Client: My target is a CHAD domain-containing protein from Syntrophaceae: MVTIKFTEEEAAESRELLKAVIKPLERSIAATDLGHREFRAFLKKRRALVDELLKHLETMLSFELTEDDAQEGVAMLKDAIPVLDRSIAATDLAHRDYREFLKKRRALVDELIKRLEQ

My starting design is an 84-residue minibinder: MTEEEFAKEAFRILSSSLSLRDIQQFVSAISLLLDGAKRFGGFTEEEILRMAKKIFRSFGGASEEQVEEVERLLEELVRDFMRQ

Where do they meet?

Consultant: On a mostly helical surface of the target, which includes charged Arg27 and Asp79, nonpolar Phe39, Val83 and Ala90, and the rings of His95, Tyr98 and Phe101. All structures and binding changes here are computed predictions, not laboratory measurements. Each mutant is compared with its parent, the best binder so far.

Client: What does p.Glu3Phe+p.Arg21Val do to the binder?

Consultant: Predicted affinity decreases. Binder Glu3 forms a salt bridge with target Arg27, and binder Arg21 forms one with target Asp79. Both disappear: Phe3 still rests against the arginine, while Val21 only grazes target Phe39. Losing these pairs probably outweighs removing a positive charge near target Arg46.

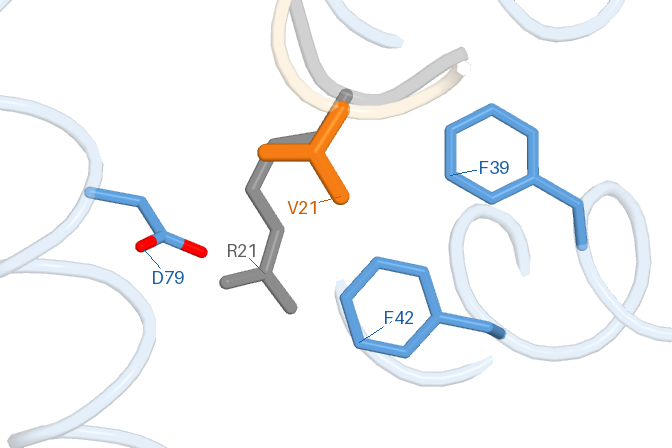
The p.Arg21Val change, with the old side chain gray, the new one orange, and target Phe39, Phe42 and Asp79 blue. These views use one predicted model apiece and draw its polar contacts as dashes; the text goes by what most predictions agree on, which may be fewer bonds.

Client: How about p.Gln24Lys+p.Gly36Pro?

Consultant: Predicted affinity decreases sharply. In the parent, Gln24 skims a largely nonpolar target patch around Leu25, and Gly36 brushes target Tyr98. The mutant cannot be placed reliably, so its contacts are unknown. Proline may disrupt the binder's second helix, or lysine's charge may suit the patch poorly.

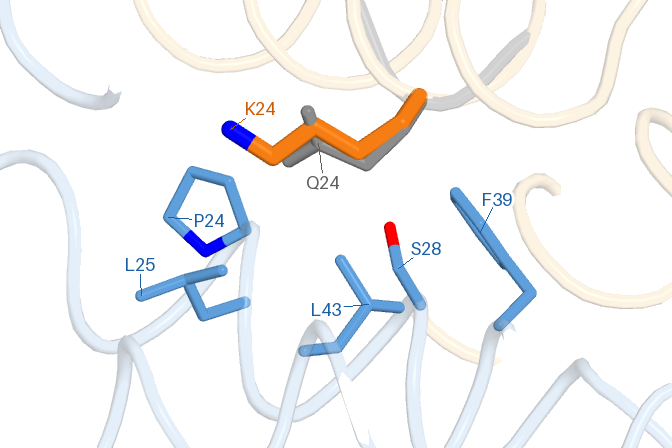
The p.Gln24Lys change, overlaid on the parent's pose beside target Pro24, Leu25, Ser28, Phe39 and Leu43.

Client: And p.Glu3Tyr+p.Phe59Leu?

Consultant: There is a large decrease in predicted affinity. Binder Tyr3 touches target Arg27 without a salt bridge, and binder Glu4 and Ala7 no longer lean on that arginine. Leu59 meets target Arg86, as the larger phenylalanine does. A loosened first helix is plausible, but either change could be responsible.

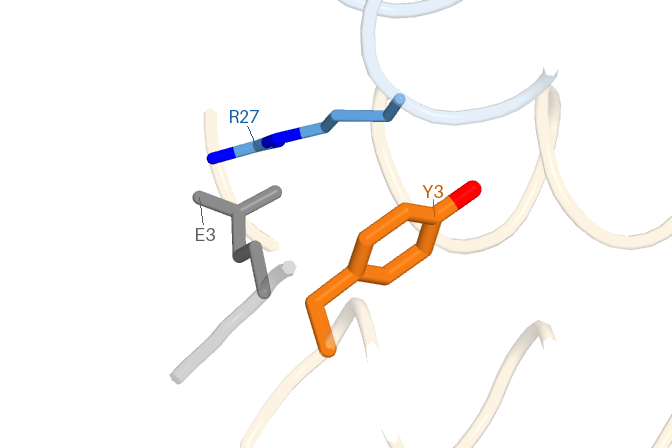
The p.Glu3Tyr change beside target Arg27.

Client: What happens with p.Leu32Glu+p.Glu68Arg?

Consultant: Predicted affinity is about the same, so the parent stays. Binder Glu32 keeps leucine's contact with target Leu102 and the backbone hydrogen bond to target Tyr98, adding a hydrogen bond to target Ser87. That gain may offset the cost of partly burying a charge. Binder position 68 makes no lasting contact either way.

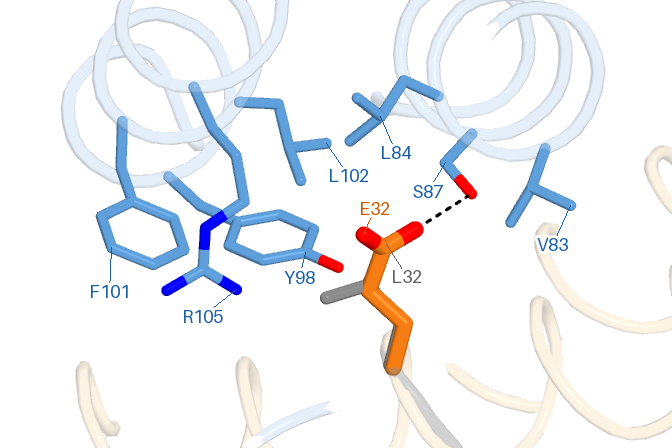
The p.Leu32Glu change among target residues including Ser87, Tyr98 and Leu102.

Client: What about p.Glu3Gln+p.Glu47Asp?

Consultant: Predicted affinity holds steady, and neither change is kept. Binder Gln3 replaces the salt bridge to target Arg27 with a hydrogen bond, suggesting that a neutral polar partner can serve. Asp47, like glutamate, hydrogen-bonds to target His95 and leaves a negative charge near target Asp92.

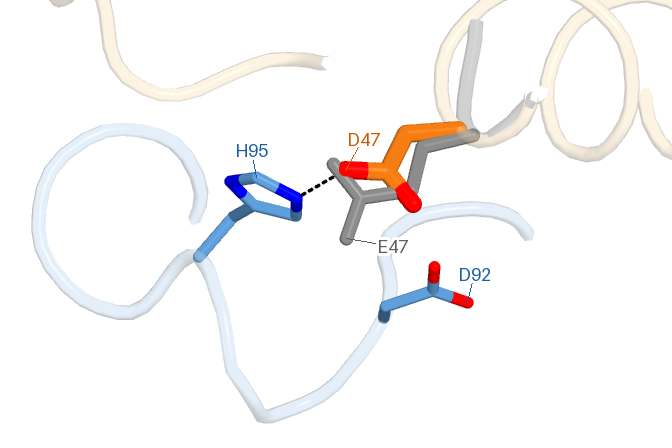
The p.Glu47Asp change beside target Asp92 and His95.

Client: How does p.Phe11Tyr+p.Arg39Ala fare?

Consultant: Predicted affinity increases greatly, and this mutant becomes the parent. Binder Tyr11 retains the ring's contacts with target Ser28, Ala31, Thr32 and Phe39, and adds a hydrogen bond to that serine. Ala39 gives up contact with target Phe101 but removes a positive charge near target Arg105. Both the new bond and reduced repulsion could help; their shares cannot be separated.

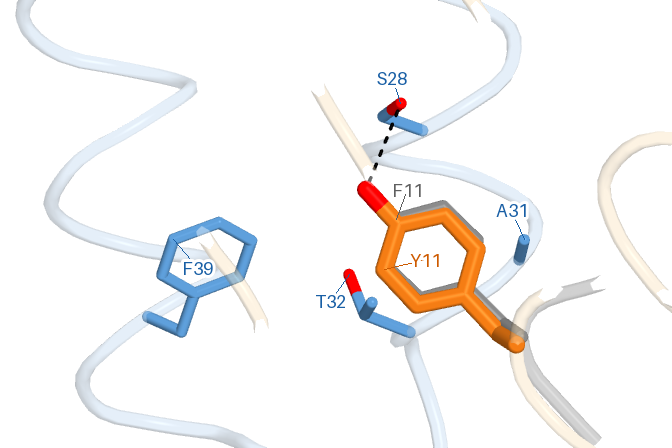
The p.Phe11Tyr change with target Ser28, Ala31, Thr32 and Phe39.

Client: And p.Phe40Val+p.Arg50Asn?

Consultant: This brings a steep decrease in predicted affinity. Binder Phe40 spans target Asp97, Tyr98 and Phe101, whereas the smaller valine reaches only the tyrosine. Asn50 also loses arginine's salt bridge to target Asp92. Both losses plausibly matter.

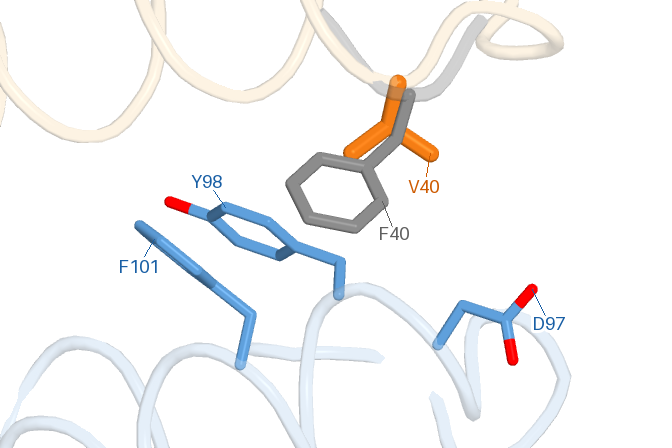
The p.Phe40Val change with target Asp97, Tyr98 and Phe101.

Client: What comes of p.Gln25Phe+p.Glu47His?

Consultant: Predicted affinity is essentially unchanged, and the parent stays. Binder Phe25 adds target Asp79 to glutamine's contacts with target Pro82 and Val83. His47 keeps the hydrogen bond to target His95 without placing a negative charge near target Asp92. These apparent gains do not explain the flat result.

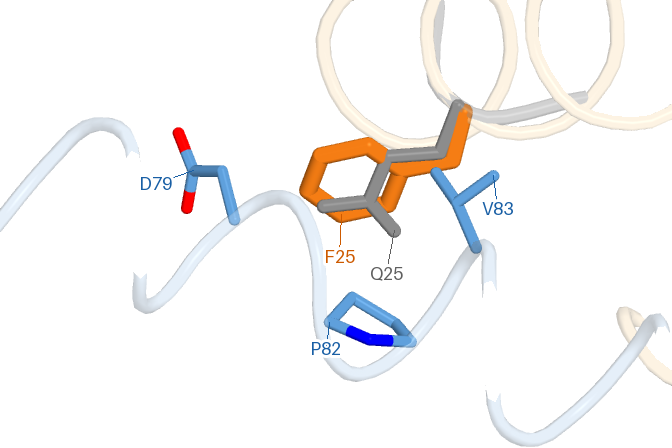
The p.Gln25Phe change beside target Asp79, Pro82 and Val83.

Client: What does p.Phe43Arg do alone?

Consultant: It decreases predicted affinity. Arginine in this binder loop still lies against target His95 and Tyr98, but binder Glu47 loses its hydrogen bond to the histidine. A nonpolar ring probably fits those two target rings better than a flexible, charged chain.

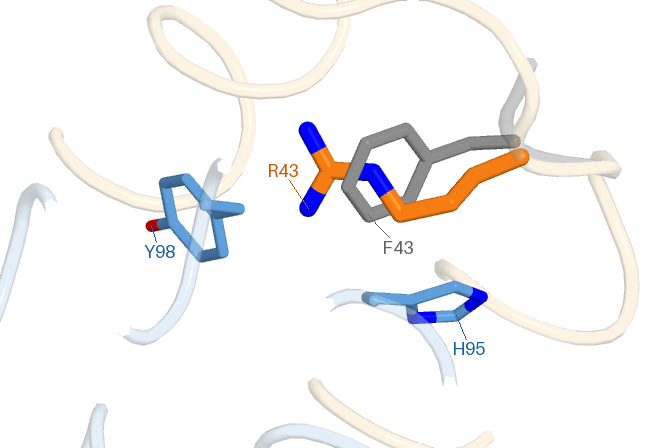
The p.Phe43Arg change beside target His95 and Tyr98.

Client: How about p.Gln25Leu+p.Lys54Ile?

Consultant: Predicted affinity stays level, so neither is adopted. Binder Leu25 gains contact with target Asp79. Ile54 still touches target Ala90 but lacks lysine's hydrogen bond to the backbone of target Ala89, and binder Arg50 loses its salt bridge. Gains and losses may cancel.

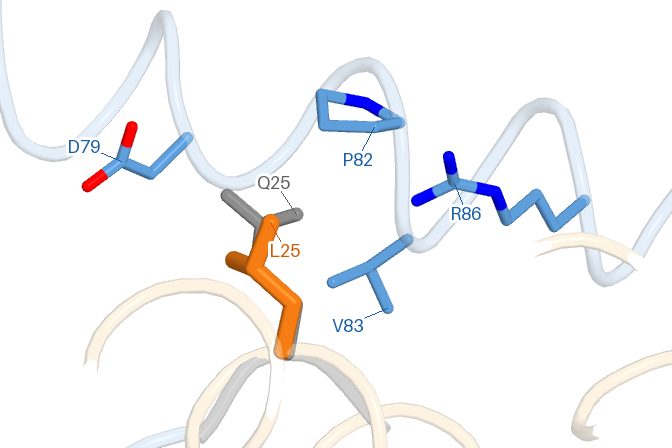
The p.Gln25Leu change with target Asp79, Pro82, Val83 and Arg86.

Client: And p.Gln24His+p.Glu47His?

Consultant: Predicted affinity increases, making this the new parent. Where binder Gln24 rests on target Phe39, His24 nestles against target Pro24, Leu25, Ser28 and Leu43, hydrogen-bonding to the serine. A ring with polar nitrogens seems suited to a nonpolar patch containing a hydroxyl. His47 again removes the like charge near target Asp92. Its earlier neutral showing points toward His24, though neither change appears alone.

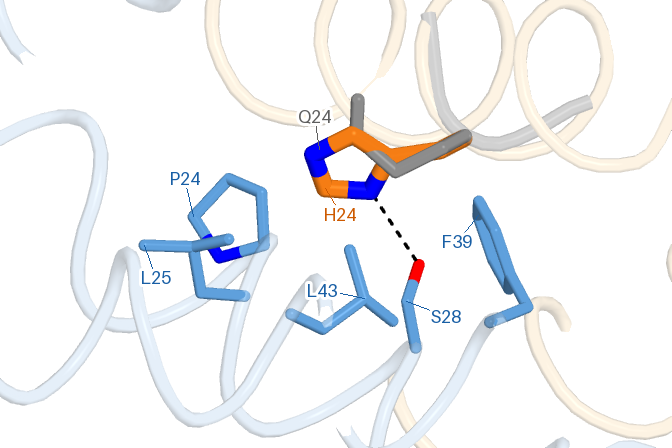
The p.Gln24His change among target Pro24, Leu25, Ser28, Phe39 and Leu43.

Client: What happens with p.Ser31Asp?

Consultant: An increase in predicted affinity follows, and the change is carried forward. Binder Ser31 hydrogen-bonds to target Arg27; aspartate makes a salt bridge instead and also touches target Pro24. This single change earns the credit, probably by complementing the arginine's charge.

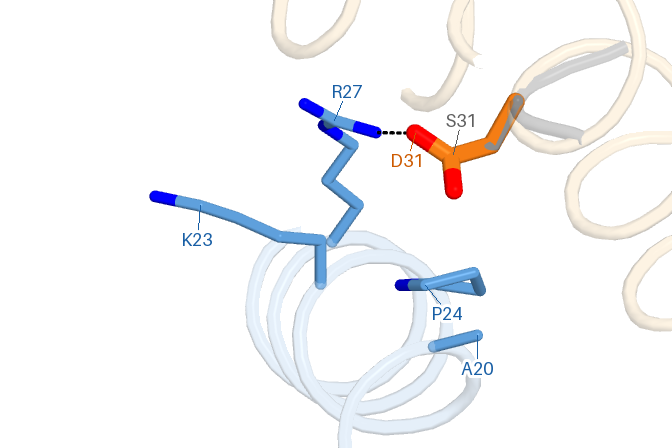
The p.Ser31Asp change with target Ala20, Lys23, Pro24 and Arg27.

Client: What about p.Phe40Arg+p.Lys54Ala?

Consultant: Predicted affinity decreases greatly. Binder Arg40 reaches target Asp97 and Tyr98 but misses Phe101, while Ala54 preserves contact with target Ala90. Both mutants that replace Phe40 lose the same aromatic contact, which suggests it matters, although each carries a second change.

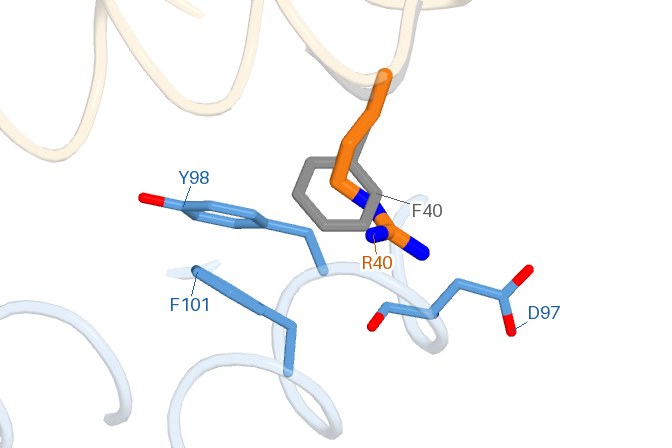
The p.Phe40Arg change beside target Asp97, Tyr98 and Phe101.

Client: How does p.Leu32Trp+p.Ile55Phe fare?

Consultant: It shows a large decrease in predicted affinity. Binder Trp32 leaves target Leu102 for target Leu17, Ala20, Val83, Leu84 and Arg105. Phe55 trades target Ala90 for target Val83, Arg86 and Ser87, and binder Ser28 loses touch with that valine. The bulky rings may crowd the interface despite reaching more residues.

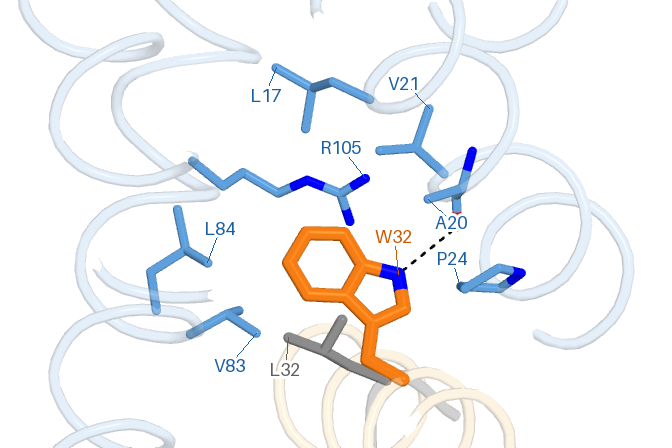
The p.Leu32Trp change among target residues including Leu17, Ala20, Val83, Leu84 and Arg105.

Client: And p.Gly42Tyr?

Consultant: Predicted affinity decreases steeply. Binder Gly42 hardly reaches target His95, while tyrosine sits against it, so contacts do not explain the loss. The binder's loop may need a backbone shape that glycine adopts more easily.

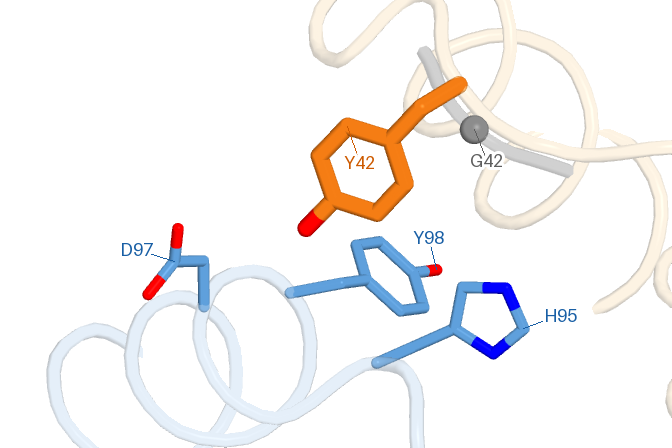
The p.Gly42Tyr change near target His95, Asp97 and Tyr98.

Client: What does p.Tyr11Phe+p.Ala29Tyr do?

Consultant: It sharply decreases predicted affinity. Binder Phe11 keeps the ring contacts but loses the hydrogen bond to target Ser28. Binder Ala29 only brushes target Val83 and Ser87, whereas Tyr29 presses against target Val83 and Arg86, and binder Ser58 loses its hydrogen bond to that arginine. The missing hydroxyl, the added bulk or both may be responsible.

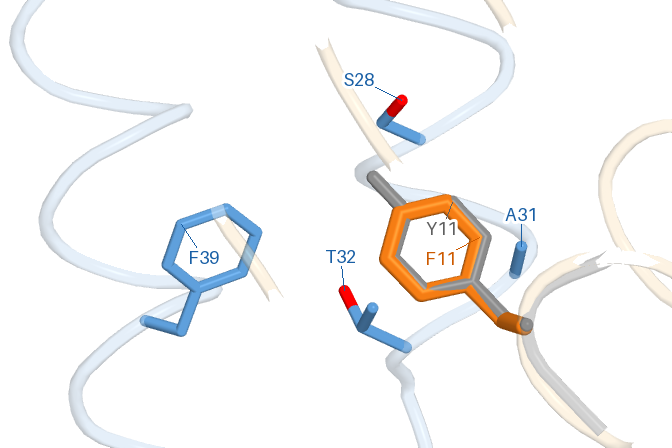
The p.Tyr11Phe change with target Ser28, Ala31, Thr32 and Phe39.

Client: Which design is best overall?

Consultant: The one carrying p.Phe11Tyr+p.Gln24His+p.Ser31Asp+p.Arg39Ala+p.Glu47His. Its predicted affinity is far above the starting design's, and its interface is modelled with confidence. Its sequence is: MTEEEFAKEAYRILSSSLSLRDIHQFVSAIDLLLDGAKAFGGFTEEHILRMAKKIFRSFGGASEEQVEEVERLLEELVRDFMRQ

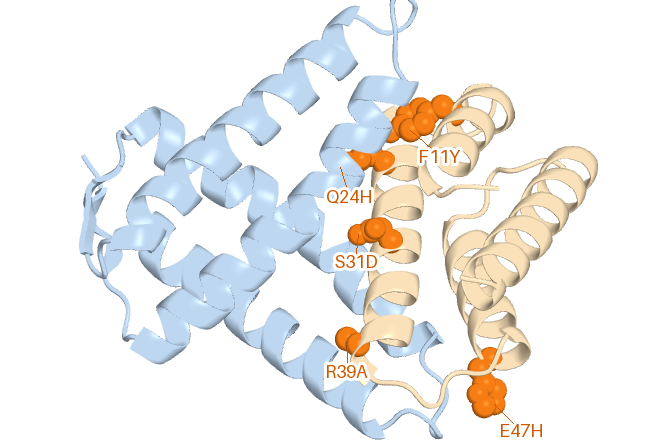
The final complex, with the target pale blue, the binder pale orange and side chains that differ from the start as orange spheres.

Client: So what does this target want from a binder?

Consultant: The predictions favor rings that can also hydrogen-bond at binder positions 11 and 24, with tyrosine and histidine sharing target Ser28. They favor aspartate at 31 and an acidic or amide side chain at 3, both facing target Arg27, and phenylalanines at 40 and 43 around target Tyr98. They also lean toward keeping the salt bridges of binder Arg21 and Arg50, with alanine at 39 and histidine at 47 avoiding like charges.

They disfavor replacing the binder's loop Gly42 with tyrosine or Phe43 with arginine. Large rings at binder positions 29, 32 and 55 and proline within the second helix also look risky. Only positions 31, 42 and 43 are changed alone, so the other preferences are inferences from paired changes.